The target is a VOC family protein from Alphaproteobacteria.

Target sequence: MSTPISEHEPNLEQGPNLEHVNVTVTDPARTAELMNQIFGWKTRWHGPSLQGGYTYHVGTDDSYLALYTPSDPKDVDRNSKQTGNLNHVGVVVADLEAVEAQVKAAGFTPFNHANYKPGRRFYFHDNDNIEFEIVSYS

Starting nanobody, numbered sequentially along the chain: QVQLVETGGGLVQAGGSLRLSCATSGFTLKDTISGWYRQAPGKERELVASITYLGSTLYADSVKGRFTISRDNAKNTISLEMNSLKPDDTAVYYCNIFQVKKRAESNWGQGTQVTVSS

In silico complex, binder last:
């Protein structure tokens, strides 16, 4: 069996794919700007929500975070062990050290560095305590 | 083949200015994050400044207000204007570019020495 390097690229064509995750945040525009600064992601769209409040979509051509703030936001314990809470968002990157430098420059603190199969990783929390796992398989 | 060549380093007195330039070839700057890093003897390489293809910038706290990163897509260059230099800015400065896509690779040049005398 022979597999060219190009066949290991992400397949972003038609199929069941995780297209987005919606996350409630205090300031969608601020979080979208941080995602641009750290990952090079872009704002795909933004506007008022049909249910009230405001939304930004930030990501790549193929997937994104929907960042929503309601009209009357409520703080929740994001690190709760409650079933159904978002535990973390995983982001694959080609250059782990470069992205870690961006995270530090953006004012966040990387932690839990690990190098085990598959890949290498670290974590950080954003301004809303959303935990990001940054992983590289390179 | 992607290549990065840093120029503009040298010896400067504290309070002085330098402008570093990074000539890039072998790819386009679309969908990239461009950065300047530095490494002093015995220390880890650290990010000094970065700029995305959309123009968003980040700076290390130690250089905010003194350094300005810019890019020129027509010339395929990334520049770092350094003002109010301090002896602590003494280091080898490297440019780096990484593509945000999964397959993108980052490359490093040989670096350019900046020495700030007191």
């Amino acid at each position: 069996m022979s597999t060219p390097i190009s066949e290991h690229e992400p397949n972003l064509e038609q199929g069941p794919n995780l297209e987005h995750v919606n996350v409630t945040v205090t300031d969608p525009a601020r979080t979208a700007e941080l995602m641009n600064q750290i990952f090079g992601w872009k704002t795909r769209w933004h506007g008022p929500s049909l249910q009230g409040g405001y939304t930004y979509h930030v990501g790549t051509d193929d997937s994104y975070l929907a960042l929503y703030t309601p009209s009357d936001p409520k703080d929740v314990d994001r690190n709760s062990k409650q079933t159904g809470n978002l535990n973390h968002v995983g982001v694959v990157v080609a250059d782990l050290e470069a992205v870690e430098a961006q995270v530090k420059a953006a004012g966040f603190t990387p932690f839990n560095h690990a190098n085990y199969k598959p890949g290498r990783r670290f974590y950080f929390h954003d301004n809303d305590n959303i935990e990001f796992e940054i992983v590289s398989y390179s | 083949q992607v290549q990065l060549v840093e120029t503009g380093g040298g010896l400067v007195q504290a309070g002085g200015s330098l402008r570093l330039s990074c000539a890039t070839s072998g790819f386009t700057l679309k969908d990239t994050i461009s950065g300047w890093y530095r490494q002093a003897p015995g220390k880890e390489r650290e990010l000094v400044a970065s700029i995305t293809y959309l123009g968003s910038t980040l700076y290390a706290d130690s250089v905010k207000g003194r350094f300005t990163i810019s890019r020129d897509n027509a010339k395929n260059t990334i520049s770092l204007e350094m003002n109010s230099l301090k002896p602590d800015d003494t280091a080898v400065y490297y440019c780096n570019i990484f593509q945000v896509k999964k397959r993108a690779e980052s490359n490093w040049g040989q670096g350019t020495q900046v020495t700030v005398s007191s």

All structures here are predicted, and every binding outcome is computed from them rather than measured.

## Trial 1: K102F

Lys102, in the binder's CDR3, only grazes target Ala94. What K102F does to predicted binding is weaken it. The variant yields no reliable pose, and so faint an original contact does not explain the loss. The starting sequence remains the working design.

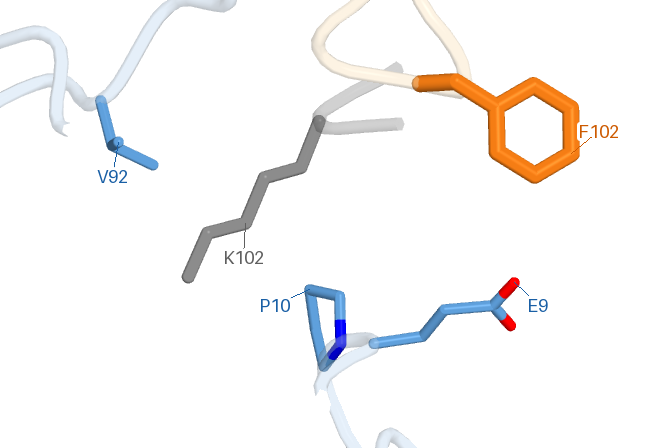
K102F overlaid on the earlier pose, with the old side chain in gray, the new one in orange, and target Glu9, Pro10 and Val92 in blue. These views use one predicted model apiece and draw its polar contacts as dashes; some don't hold up in repeat predictions, and the text doesn't count them.

## Trial 2: S106G

Binder Ser106, also in CDR3, hydrogen-bonds to target Asp95. Variant S106G behaves in the prediction as a compromised binder and is set aside. It cannot be placed with confidence. Glycine removes the hydroxyl and frees the backbone, and either change could be responsible.

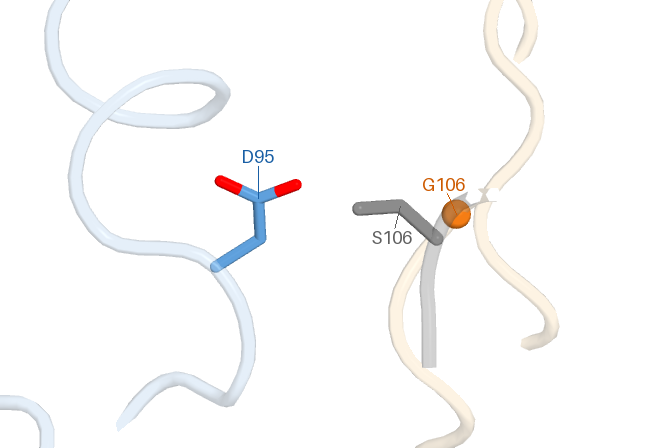
S106G overlaid on the earlier pose, beside target Asp95.

## Trial 3: Y53D

Tyr53, in the binder's CDR2, makes marginal contact with target Gly40. If we introduce Y53D, we see much tighter predicted binding, and the variant becomes the working design. Asp53 forms a salt bridge with target Lys42, as does binder Asp31. Elsewhere, binder Tyr37 now rests against target Ala101, and binder Arg103 makes a main-chain hydrogen bond with target Ala94. Pairing a carboxylate with the lysine probably anchors CDR2 and helps the wider interface settle.

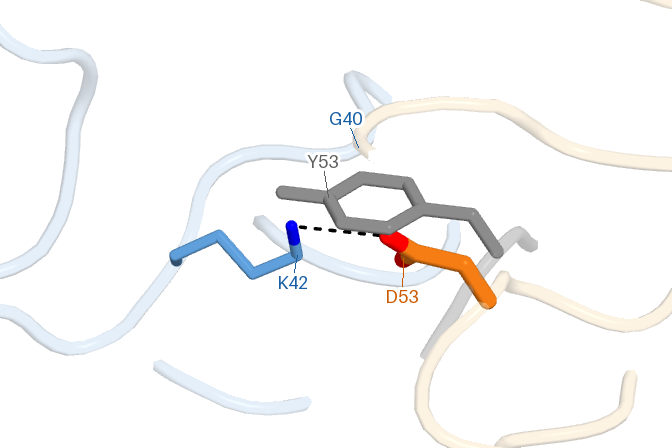
Y53D with target Gly40 and Lys42.

## Trial 4: F98L

Binder Phe98, in CDR3, lies against Ala98 and Val99 of a target helix. The predicted effect of F98L is to strengthen binding, and it joins Y53D in the working design. Leu98 retains only the contact with target Ala98, so added contacts do not account for the gain. A smaller, more flexible hydrophobic side chain may simply fit with less strain.

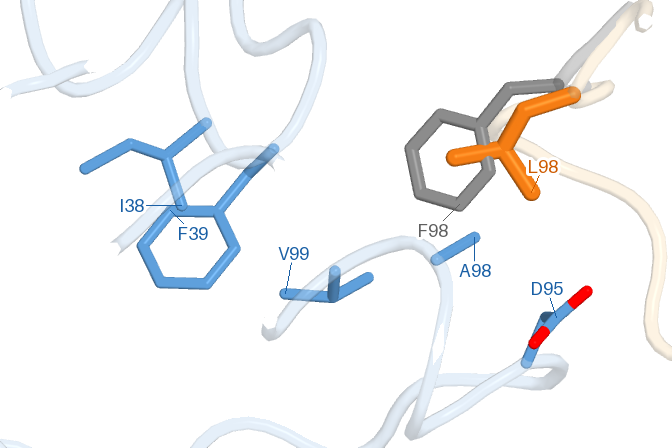
F98L among target Ile38, Phe39, Asp95, Ala98 and Val99.

## Trial 5: L58F

Leu58, in the binder's CDR2, nestles among the helical target residues Gln37, Gln102, Ala105 and Ala106. Variant L58F is modelled as a severely compromised binder and is dropped. Phe58 touches only Ala105, while binder Leu47 loses target Gln102 and binder Ser56 loses its hydrogen bonds to target Glu33 and Gln37. The ring seems too bulky for this site, disturbing its neighbours as well.

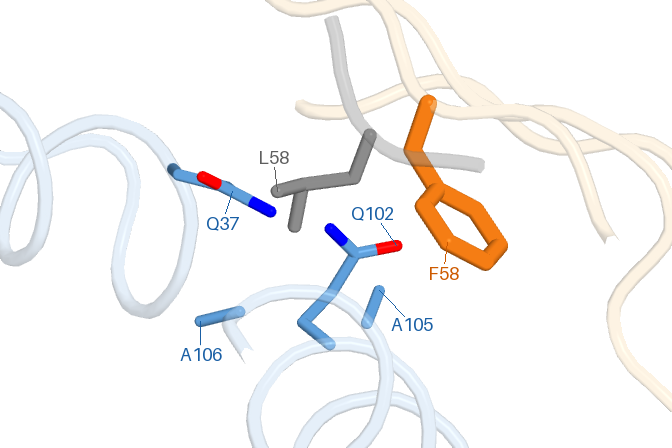
L58F with target Gln37, Gln102, Ala105 and Ala106.

## Trial 6: D53L

Binder Asp53 is salt-bridged to target Lys42. With D53L, we see far looser binding in the prediction, so the aspartate stays. No dependable pose emerges. Leucine is roughly the size of aspartate but uncharged, which suggests that the earlier gain comes from the charge rather than merely from removing tyrosine.

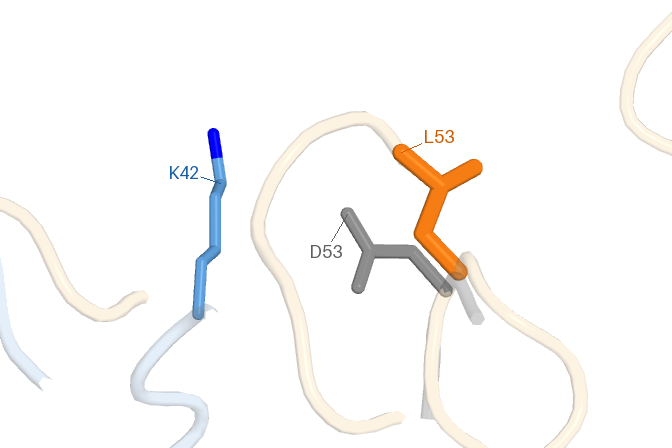
D53L beside target Lys42.

## Trial 7: S106H

In the working design, Ser106 still hydrogen-bonds to target Asp95. What S106H does to computed binding is weaken it greatly, and serine is retained. His106 leans on Asp95 without a hydrogen bond, and a new contact between binder Tyr37 and target Ala98 does not compensate. Together with the glycine result, this points to a need for a small hydrogen-bond donor here.

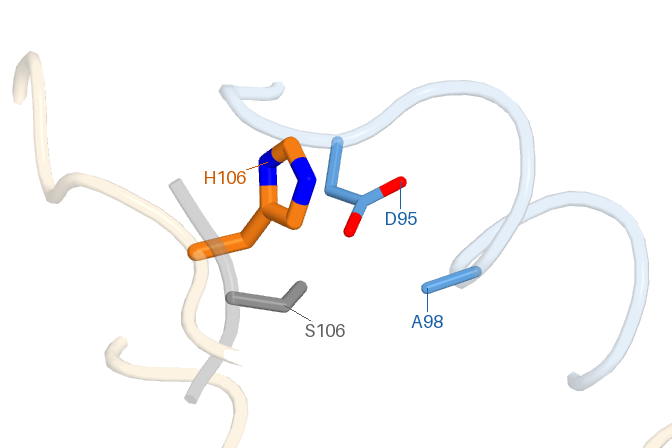
S106H with target Asp95 and Ala98.

## Trial 8: I33R

Ile33, in the binder's CDR1, sits against Gly40 in a target loop. Variant I33R behaves as a much poorer binder in the model and is not kept. The pose shifts, with Arg33 hydrogen-bonding to the backbone of target Ile38 and touching target Gln102. Binder Tyr37 and Trp108 gain hydrogen bonds to the target's Ala98 backbone and Asp95, respectively. The long, charged side chain probably forces a less favorable arrangement despite these additions.

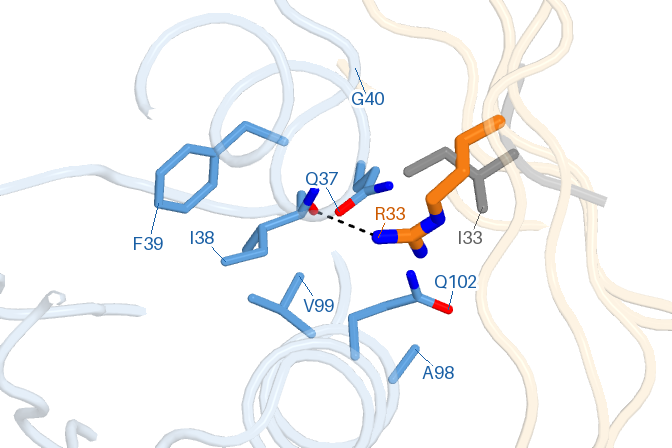
I33R with nearby target residues, including Ile38, Phe39, Gly40 and Gln102.

## Trial 9: I33D

I33D puts a short, acidic side chain where binder Ile33 meets target Gly40. If we introduce it, we see much looser predicted binding, and isoleucine stays. The variant has no trustworthy pose. Since both charges fare badly, the likely requirement is a nonpolar side chain, which can be buried without the cost of stripping water from a charge.

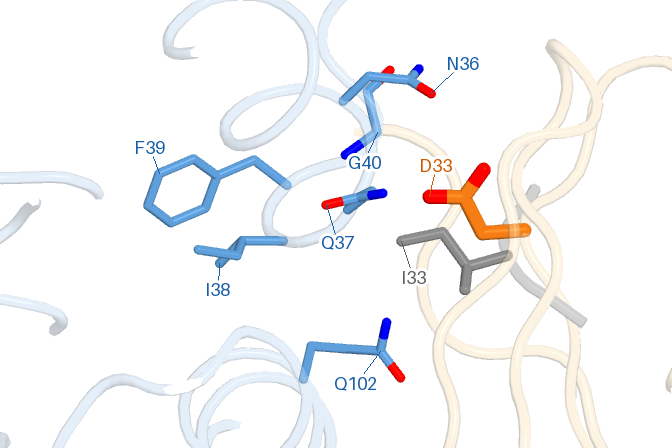
I33D overlaid on the earlier pose, with target Asn36 through Gly40 and Gln102.

## Trial 10: L58N

Binder Leu58 contacts target Gln37, Gln102, Ala105 and Ala106. The expected effect of L58N is to weaken binding, leaving the working design unchanged. Asn58 still touches Gln37 and Ala105 and hydrogen-bonds to the side chain and backbone of Gln102, but no longer reaches Ala106. Binder Tyr37 and Trp108 gain hydrogen bonds to the target, whereas binder Ser56 loses its bond to Gln37. The new polar contacts apparently cannot replace leucine's close hydrophobic fit.

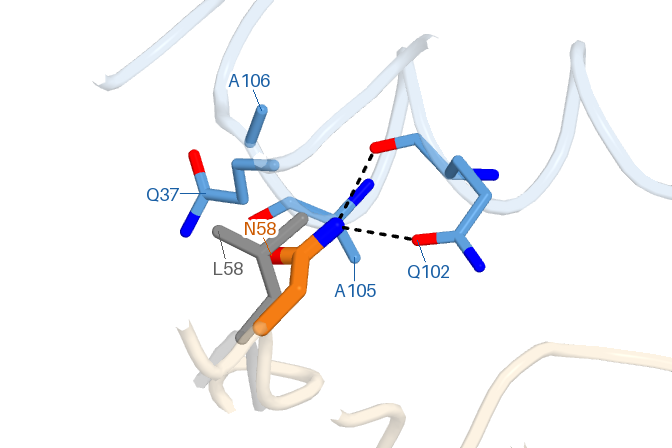
L58N among target Gln37, Gln102, Ala105 and Ala106.

## Trial 11: L54I

Leu54, in the binder's CDR2, rests on target Lys42. Variant L54I is predicted to be an improved binder, and the working design becomes Y53D+L54I+F98L. Ile54 keeps the Lys42 contact and also reaches target Asn36. Moving the branch point closer to the backbone plausibly matches this surface better without changing side-chain size.

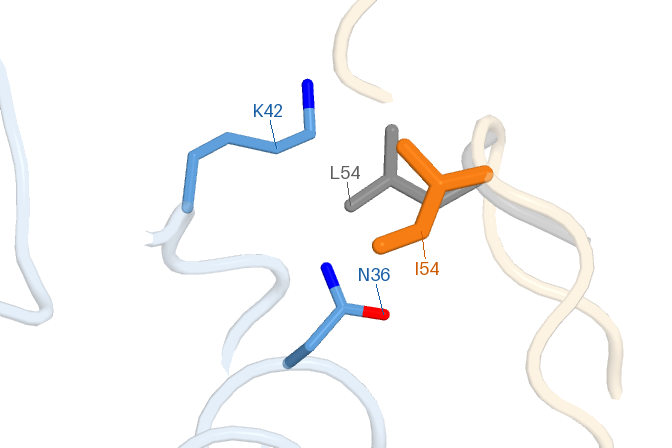
L54I with target Asn36 and Lys42.

## Trial 12: L58H

L58H replaces the binder leucine lying among target Gln37, Gln102, Ala105 and Ala106. On introducing it, we see far looser modelled binding, and the mutation is discarded. The pose is too uncertain to interpret. Histidine combines a rigid ring with polarity, so it may share the drawbacks of both phenylalanine and asparagine.

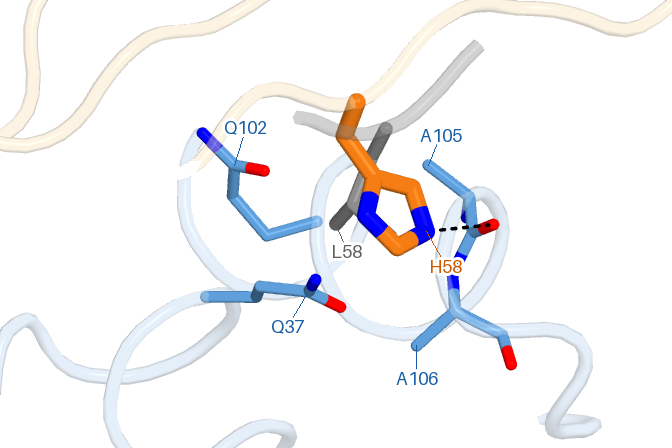
L58H beside target Gln37, Gln102, Ala105 and Ala106.

## Trial 13: T52H

Binder Thr52, in CDR2, both touches and hydrogen-bonds to target Asn36. What T52H does to predicted binding is weaken it sharply, so threonine remains. His52 preserves those interactions, reaches target Gly40 and Lys42, and bonds to the Gly40 backbone, while binder Tyr37 bonds to the backbone of target Ala98. However, binder Ile54 loses both Asn36 and Lys42. The larger side chain appears to gain its contacts by displacing a useful neighbour.

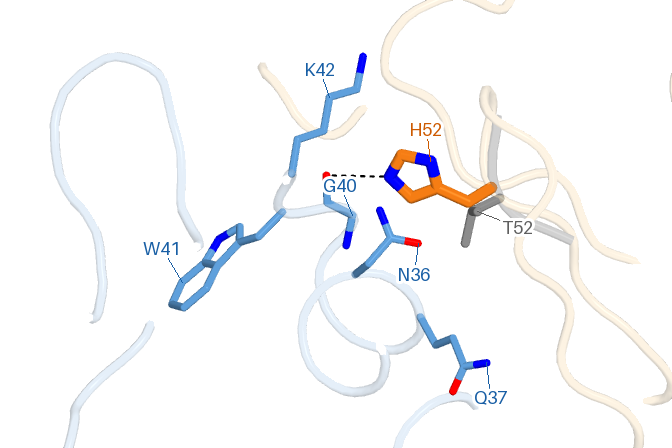
T52H with target Asn36, Gln37, Gly40, Trp41 and Lys42.

## Trial 14: V100I

Val100, in the binder's CDR3, lies against target Gly40. Variant V100I is computed to be a badly compromised binder and is not carried forward. Ile100 touches target Phe39 as well as Gly40, but binder Ile33 loses the Phe39 contact it has in the current working design. Space around this loop may be so limited that even an extra methylene group causes crowding.

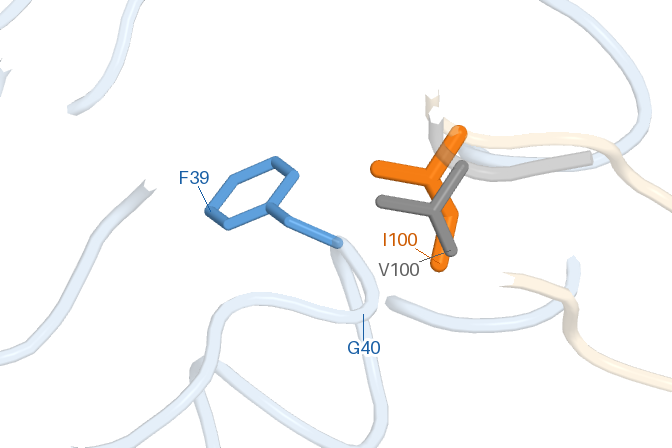
V100I beside target Phe39 and Gly40.

## Trial 15: Y59D

Binder Tyr59, in CDR2, just brushes target Ala105. If we introduce Y59D, we see essentially steady predicted binding, and the working design keeps tyrosine. Asp59 is similarly peripheral to Ala105, which probably explains why so different a side chain matters so little.

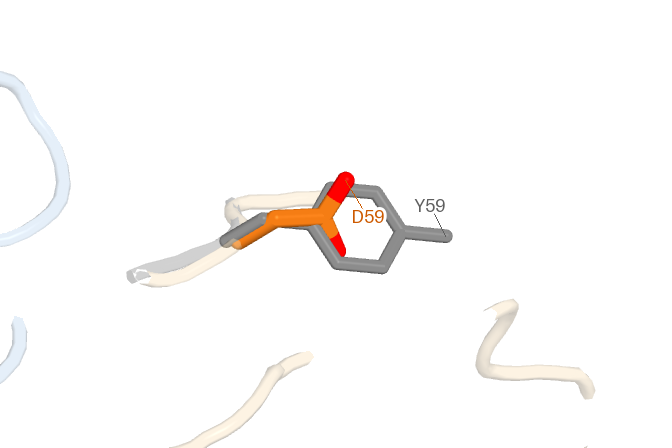
Y59D, with no target residue near enough to be drawn.

## Trial 16: S56Y

Ser56, in the binder's CDR2, hydrogen-bonds to Glu33 and Gln37 on a target helix. What S56Y does to modelled binding is leave it about as it is, and serine is kept. Tyr56 lies along target Glu33, Asn36 and Gln37, and this broader surface contact may offset the lost hydrogen bonds.

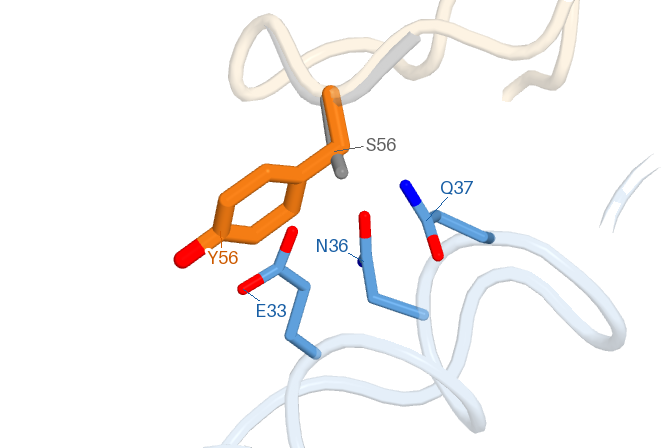
S56Y with target Glu33, Asn36 and Gln37.

## The final design and what the target favors

The best design overall is Y53D+L54I+F98L, which has a confidently modelled interface and is predicted to bind far better than the starting nanobody.

Final sequence: QVQLVETGGGLVQAGGSLRLSCATSGFTLKDTISGWYRQAPGKERELVASITDIGSTLYADSVKGRFTISRDNAKNTISLEMNSLKPDDTAVYYCNILQVKKRAESNWGQGTQVTVSS

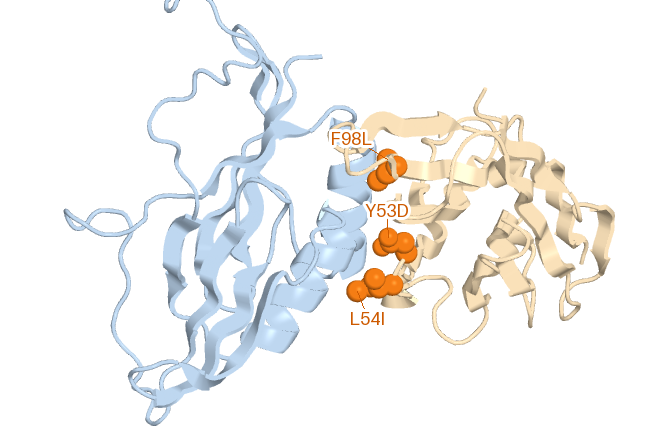
The final complex, with the target in pale blue, the binder in pale orange, and the side chains changed by Y53D+L54I+F98L as orange spheres.

The predictions favor an acidic residue at binder position 53, joining Asp31 in pairing with target Lys42. They also favor closely fitted aliphatic side chains on the binder: Leu58 against target Gln37, Gln102, Ala105 and Ala106, Ile33 and Val100 around target Gly40, Ile54 across target Asn36 and Lys42, and Leu98 on target Ala98. Small hydroxyl-bearing residues suit binder positions 52 and 106, where they hydrogen-bond to target Asn36 and Asp95. Main-chain bonds from binder Arg103 and Ala104 to target Ala94 and Asp95, and framework contacts from Tyr37 and Leu47, also feature in the model, although no trial mutates these residues.

Binder positions 56 and 59 tolerate the substitutions tried. The predictions disfavor charge at 33, rings or polar side chains at 58, added bulk at 52, 100 or 106, glycine at 106, phenylalanine at 102, and loss of the carboxylate at 53. On this surface, additional contacts are not expected to help when they come at the expense of a well-placed neighbour.